Target, the DUF2513 domain-containing protein from Eubacteriales: MENNSLKNNELISGISILAVLKYAYTMEISKCLLIEPLLSYTRVLQVLKRTNSNIKSIENLIIKESIVFANFSSRYQDKLLLSVNSIILFEKLGLIKINDGKVQFTGEKFNFSNPTLGGKAKDRIAAAKRLADILMKGDASELYLSLRVEI
Starting binder, a 92-residue minibinder: MLLDKLELAADLLGYLLEFYVKRGGKNTDKLVKKFEKLFKEIIEDAGTVSDEKIEEILKVVRKNIYAVADGKKTLKEAREAIKKTVKTVLEN

The predicted pose of the binder on its target:
Amino acid sequence: MENNSLKNNELISGISILAVLKYAYTMEISKCLLIEPLLSYTRVLQVLKRTNSNIKSIENLIIKESIVFANFSSRYQDKLLLSVNSIILFEKLGLIKINDGKVQFTGEKFNFSNPTLGGKAKDRIAAAKRLADILMKGDASELYLSLRVEI
Amino acid sequence: MLLDKLELAADLLGYLLEFYVKRGGKNTDKLVKKFEKLFKEIIEDAGTVSDEKIEEILKVVRKNIYAVADGKKTLKEAREAIKKTVKTVLEN
Repeated sequence: MENNSLKNNELISGISILAVLKYAYTMEISKCLLIEPLLSYTRVLQVLKRTNSNIKSIENLIIKESIVFANFSSRYQDKLLLSVNSIILFEKLGLIKINDGKVQFTGEKFNFSNPTLGGKAKDRIAAAKRLADILMKGDASELYLSLRVEI
Repeated sequence: MLLDKLELAADLLGYLLEFYVKRGGKNTDKLVKKFEKLFKEIIEDAGTVSDEKIEEILKVVRKNIYAVADGKKTLKEAREAIKKTVKTVLEN
């Protein structure tokens, strides 16, 4: 595994988390760990970034993309290390802060419009508000139950 | 720095462990294997650490996960024990 690919994945995942927290401000660590696996599905990303999307809940999203979600627990597990490392990186950068089991948006400036961010990051940023709205509505345990994440 | 990263990882994973246990993490052996793998991967990603030092840290992680699951330690006590071990192992 090449170091550039691993570091770029951590940056994209970290930007995803940061962009969601820009709208949510604070979120349980357990919910933050759902962001990368959810946005790693191209179909989910496209649905969430569209301005005319009618997705209002995690259940709506699961129903709309039911085939994708059939193996979500496996994807969550596969992305867990990346998600954890991205949170650690962005906390060390001062962009987020871990406090009492939650991740907080610090307000430290990040240029979400930077042209060097590339298409992957731009897509994640575009999906962030709808994902934040979805994740804020549900209790963390209920979200994990709906997504059928095995512990 | 490696020490700072691993101490932060211990805190983050400790809160995640609390969530998993509260959610009904009834298969303690599976939970132990999951957190051992995750911690090992974080250590290996963070830098060059000898196999002996990795195993020493993982033994303490394992012990503390069982202790939390058995109700013998609080999450705070487990996090602090893991952080202390990480510091001791890496400073030697």

The site was mostly a helical surface on the target. Its greasy patch included I29, L33, L80, L81, V84, I87 and I88, with polar or charged neighbors such as S30, Y76, Q77, N85 and E91. Loop residues G101, V149, E150 and I151 lay at its edges. The binder met it with helices 1 and 2. Structures and outcomes alike were computed, not measured: a structure prediction model scored each interface, and every ranking below rests on that score.

The first candidate carried the substitution Y20→F in helix 1. Y20 had hydrogen-bonded to the target's Y76 and rested against I151. The candidate ranked about level with the start, which remained the best design so far. F20 lost the hydrogen bond but touched Y144 and I151, so the added hydrophobic contact may have offset the lost polar one.

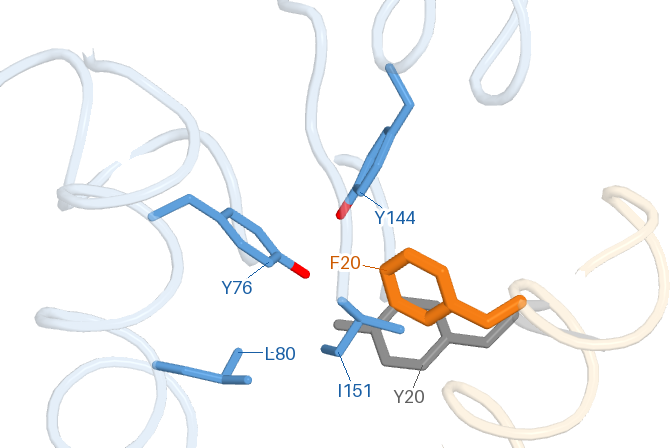
Close-up of Y20→F with target residues Y76, L80, Y144 and I151; the old side chain is gray, the new one orange and the target blue. Dashes in these pictures mark polar contacts in a single prediction; the text follows the consensus of the predictions, so the two can differ.

Next came L16→W + R23→V, both in helix 1. L16 had touched L33, while R23 had lain against Y144 and I151 and hydrogen-bonded to the backbone of V149. This candidate ranked far worse and was dropped. W16 reached Y76, L80 and I151, with a hydrogen bond to Y76, but V23 kept only a faint contact with L145, and the binder shifted on the target. The bulk of W and the loss of R23's polar reach are both plausible causes, and the pair cannot separate them.

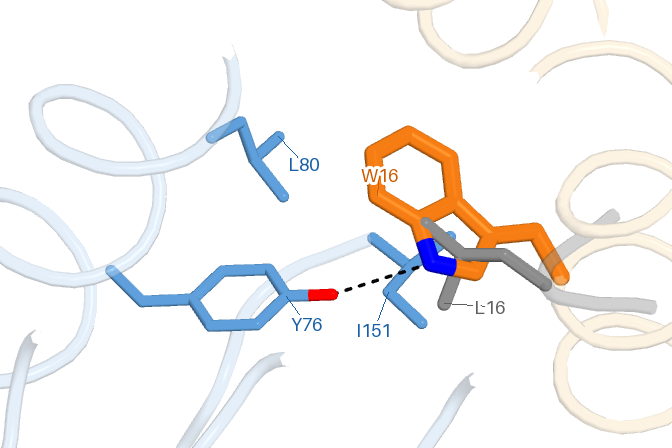
Close-up of L16→W with target residues Y76, L80 and I151, the old binder laid onto the new pose.

The following candidate paired Y20→W with L31→I. Y20 still had its hydrogen bond to Y76 and its contact with I151; L31, in helix 2, only grazed I151. It ranked worse, and the start stayed in place. W20 touched L80 and I151 without the bond to Y76, I31 grazed I151 much as before, and R23 lost its contact with I151. The larger ring may have crowded its neighbors, though the paired change leaves that open.

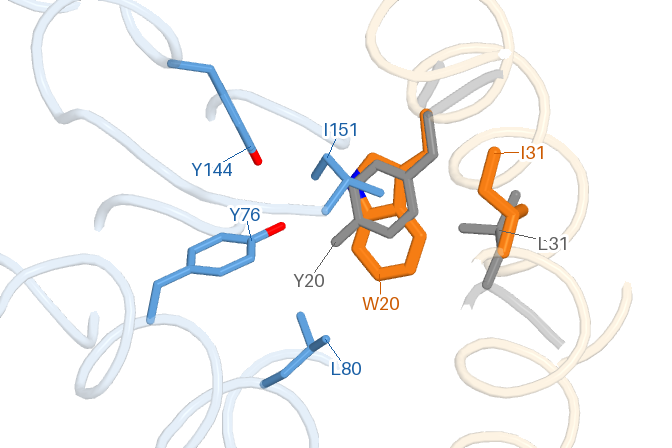
Close-up of Y20→W + L31→I with target residues Y76, L80, Y144 and I151.

K34→F was tried in helix 2, where K34 had hydrogen-bonded to the target's Q77. The candidate ranked better and became the best design so far. F34 lay against L80 and I151, which suggests that an aromatic side chain suited this hydrophobic spot more than a charged one, even at the cost of the hydrogen bond.

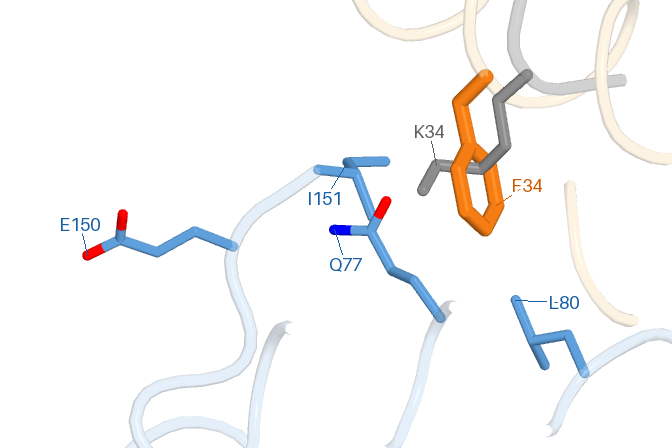
Close-up of K34→F with target residues Q77, L80, E150 and I151.

On that design, L12→H was tested in the middle of helix 1. L12 had sat among I29, V84 and I87. The ranking came out about even, so F34's design was kept unchanged. H12 turned to different partners, touching S30, L33 and Y144 and hydrogen-bonding to S30 and Y76. These polar contacts may have made up for the hydrophobic ones given up.

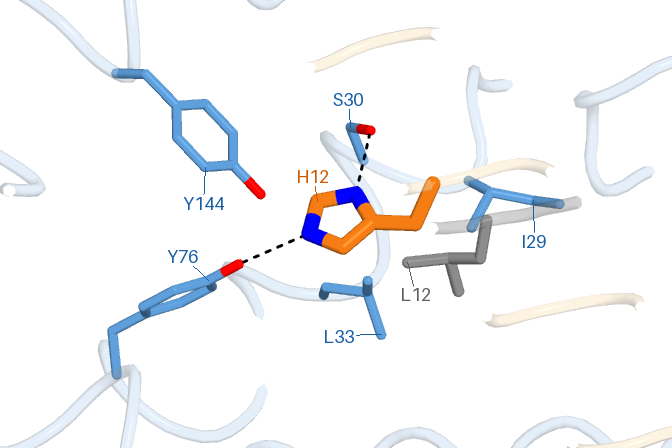
Close-up of L12→H with target residues I29, S30, L33, Y76 and Y144, the old binder laid onto the new pose.

I42→Y changed a helix 2 residue that had been in contact with L81 and V84. The candidate ranked worse and was not carried forward. Y42 hydrogen-bonded to N85 and touched I88, but the binder moved, F34 lost I151 and L38 lost L80. A larger, more polar side chain probably fitted this greasy pocket less well than I.

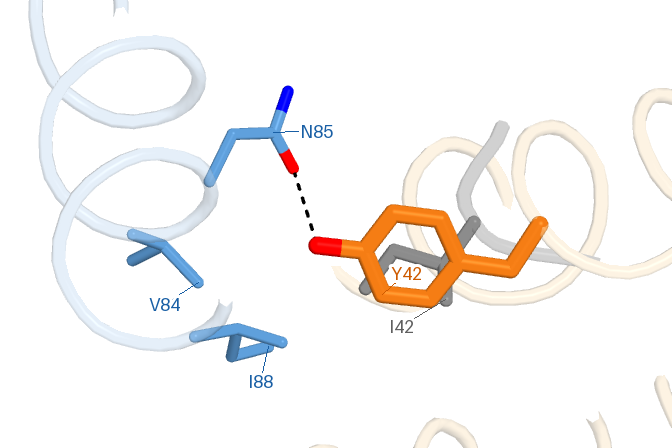
Close-up of I42→Y with target residues V84, N85 and I88, the old binder laid onto the new pose.

L16→F returned to the position that had touched L33, this time as a single substitution. It ranked far worse, leaving the best design as it was. F16 contacted S30, Y144 and I151, while Y20 lost I151. More contacts did not mean a better rank here; the ring may simply have been too bulky for the space.

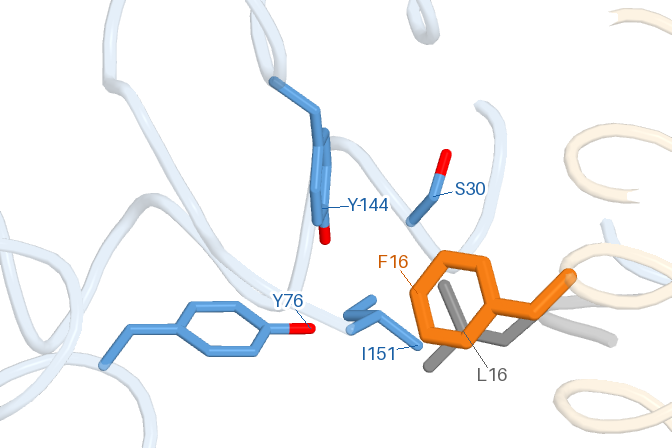
Close-up of L16→F with target residues S30, Y76, Y144 and I151, the old binder laid onto the new pose.

With Y15→L, the residue replaced was a helix 1 tyrosine touching I29, D100 and G101. The candidate ranked roughly equal to the best design so far, which was retained. L15 kept only I29. The smaller side chain gave up the loop at little predicted cost, so those loop contacts may have contributed little.

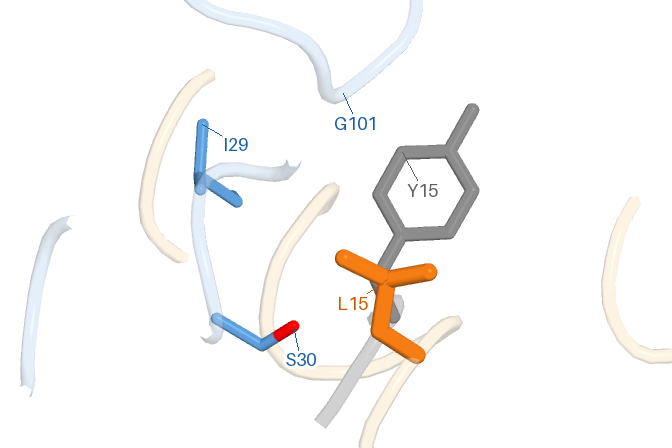
Close-up of Y15→L with target residues I29, S30 and G101, the old binder laid onto the new pose.

A9→Y + F19→L altered two more helix 1 positions. A9 had scarcely met I88, whereas F19 had covered S30, A140, S141 and Y144. The candidate ranked far worse and went no further. The model could not place this binder dependably, so there were no contacts to interpret and no way to divide the blame between the two changes.

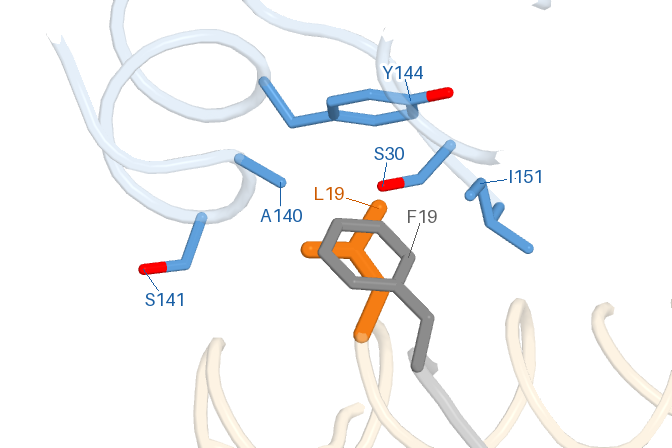
Close-up of F19→L with target residues S30, A140, S141, Y144 and I151.

A46→D fell in helix 2, at a residue with no steady contact with the target. It ranked better and became the new best design so far. D46 made no steady contact either. Elsewhere, D11 gained a hydrogen bond to the backbone of G101, R23 gained one to the backbone of S141, and Y15 touched E28. The contacts do not show how D46 would have caused this.

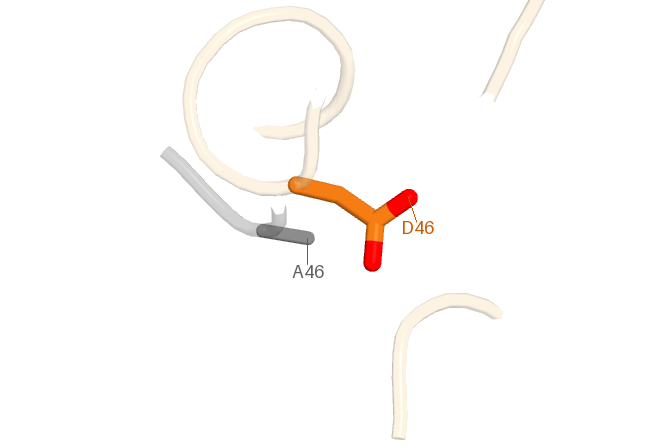
Close-up of A46→D, where no target residue is close enough to be drawn.

K5→R + Y15→F was then built on the D46 design. K5 had touched V84, N85 and I88 and hydrogen-bonded to N85; Y15 had touched E28, I29, S30 and G101. The pair ranked far worse and was set aside. R5 kept all of K5's listed contacts, while F15 swung to S30, A140 and Y144, and F19 lost S30 and A140. Crowding between F15 and F19 is a possible reason, but K5→R cannot be cleared.

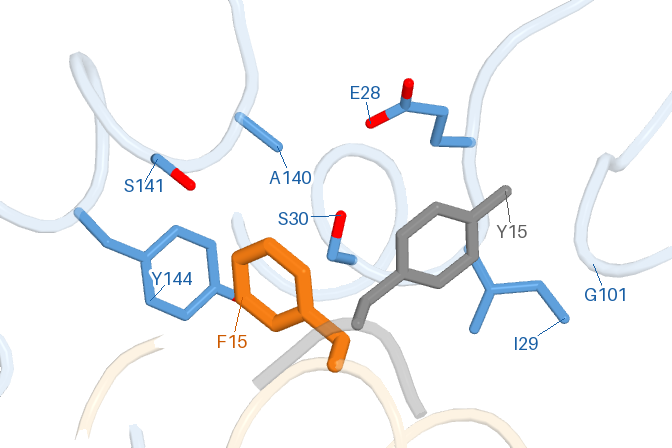
Close-up of Y15→F with target residues E28, I29, S30, G101, A140, S141 and Y144.

Y15→E + F19→M changed the same stretch of helix 1. Y15 had its contacts with E28, I29, S30 and G101, and F19 those with A140, S141, Y144 and S30. The candidate ranked better and took over as the best design so far. E15 hydrogen-bonded to S30 and to the backbone of I29 and S30, and M19 held A140, S141 and Y144 while adding I151. A polar group at 15 beside a flexible hydrophobic one at 19 seems to have suited the site, though neither can be credited alone.

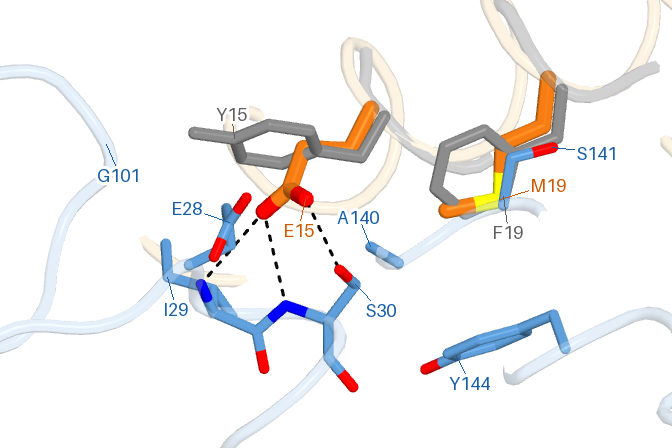
Close-up of Y15→E + F19→M with target residues E28, I29, S30, G101, A140, S141 and Y144.

L12→F revisited position 12, where L12 now touched I29, S30 and L33. The rank was practically unchanged, and the E15/M19 design stayed in front. F12 met the same three residues, but L16 and M19 each lost Y144. The kept hydrophobic contact may account for the even result.

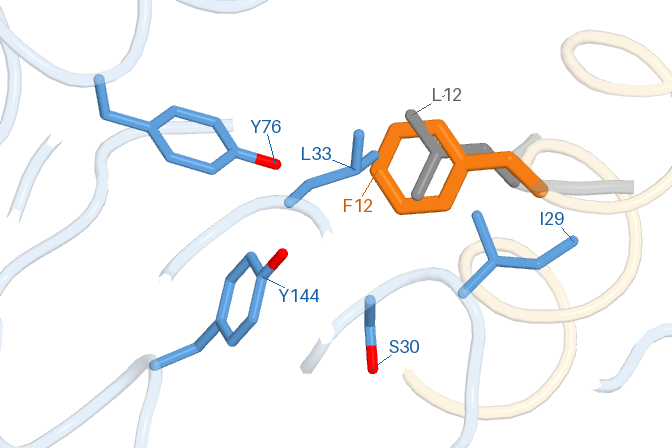
Close-up of L12→F with target residues I29, S30, L33, Y76 and Y144.

K5→G removed a side chain that had touched V84, N85 and I88 and hydrogen-bonded to N85. This candidate ranked worse and was not adopted. G5 only skimmed V84 and I88, and the bond to N85 was gone. Having no side chain, G could not replace those contacts, and it may also have loosened the helix.

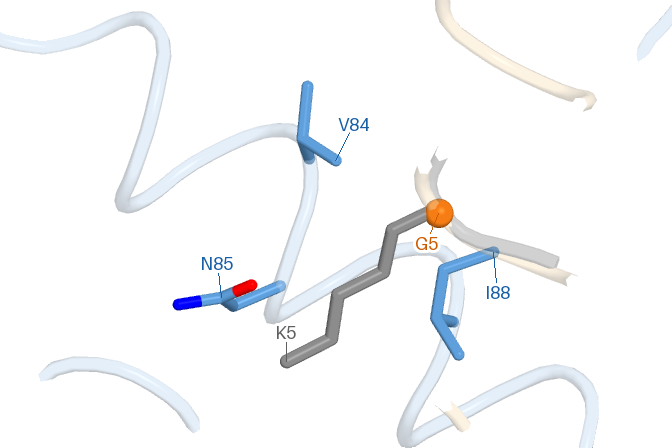
Close-up of K5→G with target residues V84, N85 and I88.

L12→I exchanged one hydrophobic side chain for another of equal size at the site of I29, S30 and L33. It ranked about the same, and the best design was again left alone. I12 kept I29 and L33 but lost S30, consistent with a position that tolerates modest changes.

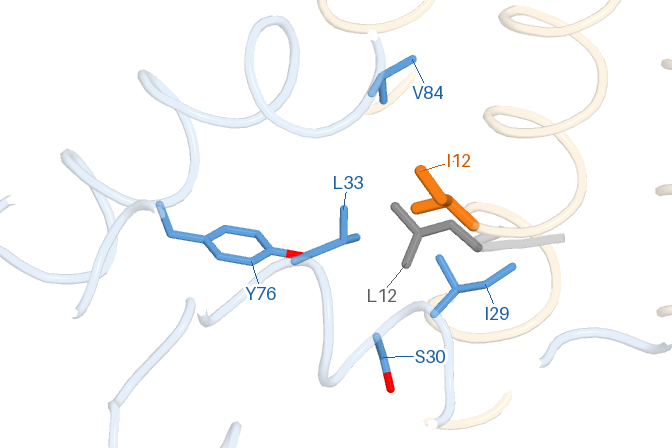
Close-up of L12→I with target residues I29, S30, L33, Y76 and V84.

The overall best design therefore carried Y15→E, F19→M, K34→F and A46→D, and it ranked far better than the start: MLLDKLELAADLLGELLEMYVKRGGKNTDKLVKFFEKLFKEIIEDDGTVSDEKIEEILKVVRKNIYAVADGKKTLKEAREAIKKTVKTVLEN

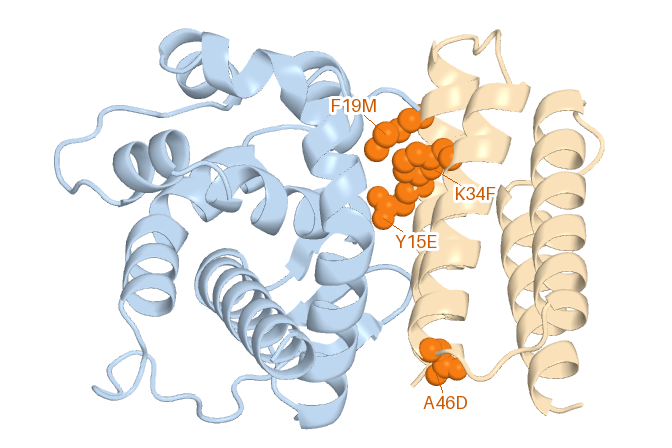
The whole final complex, with the target pale blue, the binder pale orange and the side chains that differ from the start as orange spheres.

Taken together, the predictions favored a binder whose helix 1 lies along I29, L33, V84 and I88 and whose helix 2 covers L80, L81 and I151. Position 34 favored an aromatic side chain over K, and position 42 favored I over the larger Y. Position 16 called for L: F ranked far worse alone, as did W alongside R23→V. Position 5 needed a side chain, with K reaching N85 and the hydrophobic residues around it; R remains unresolved because it was tried only with Y15→F. E at 15 and M at 19 worked as a pair, their separate shares unknown. Position 12 was forgiving, since L, H, F and I ranked about alike. At 20, Y and F were nearly equal, while W, tried with L31→I, was less favored. D at 46 helped for reasons the contacts do not reveal. The main things to avoid were extra bulk at 16 or 42 and loss of the side chain at 5. Whether any of these designs truly binds remains unknown.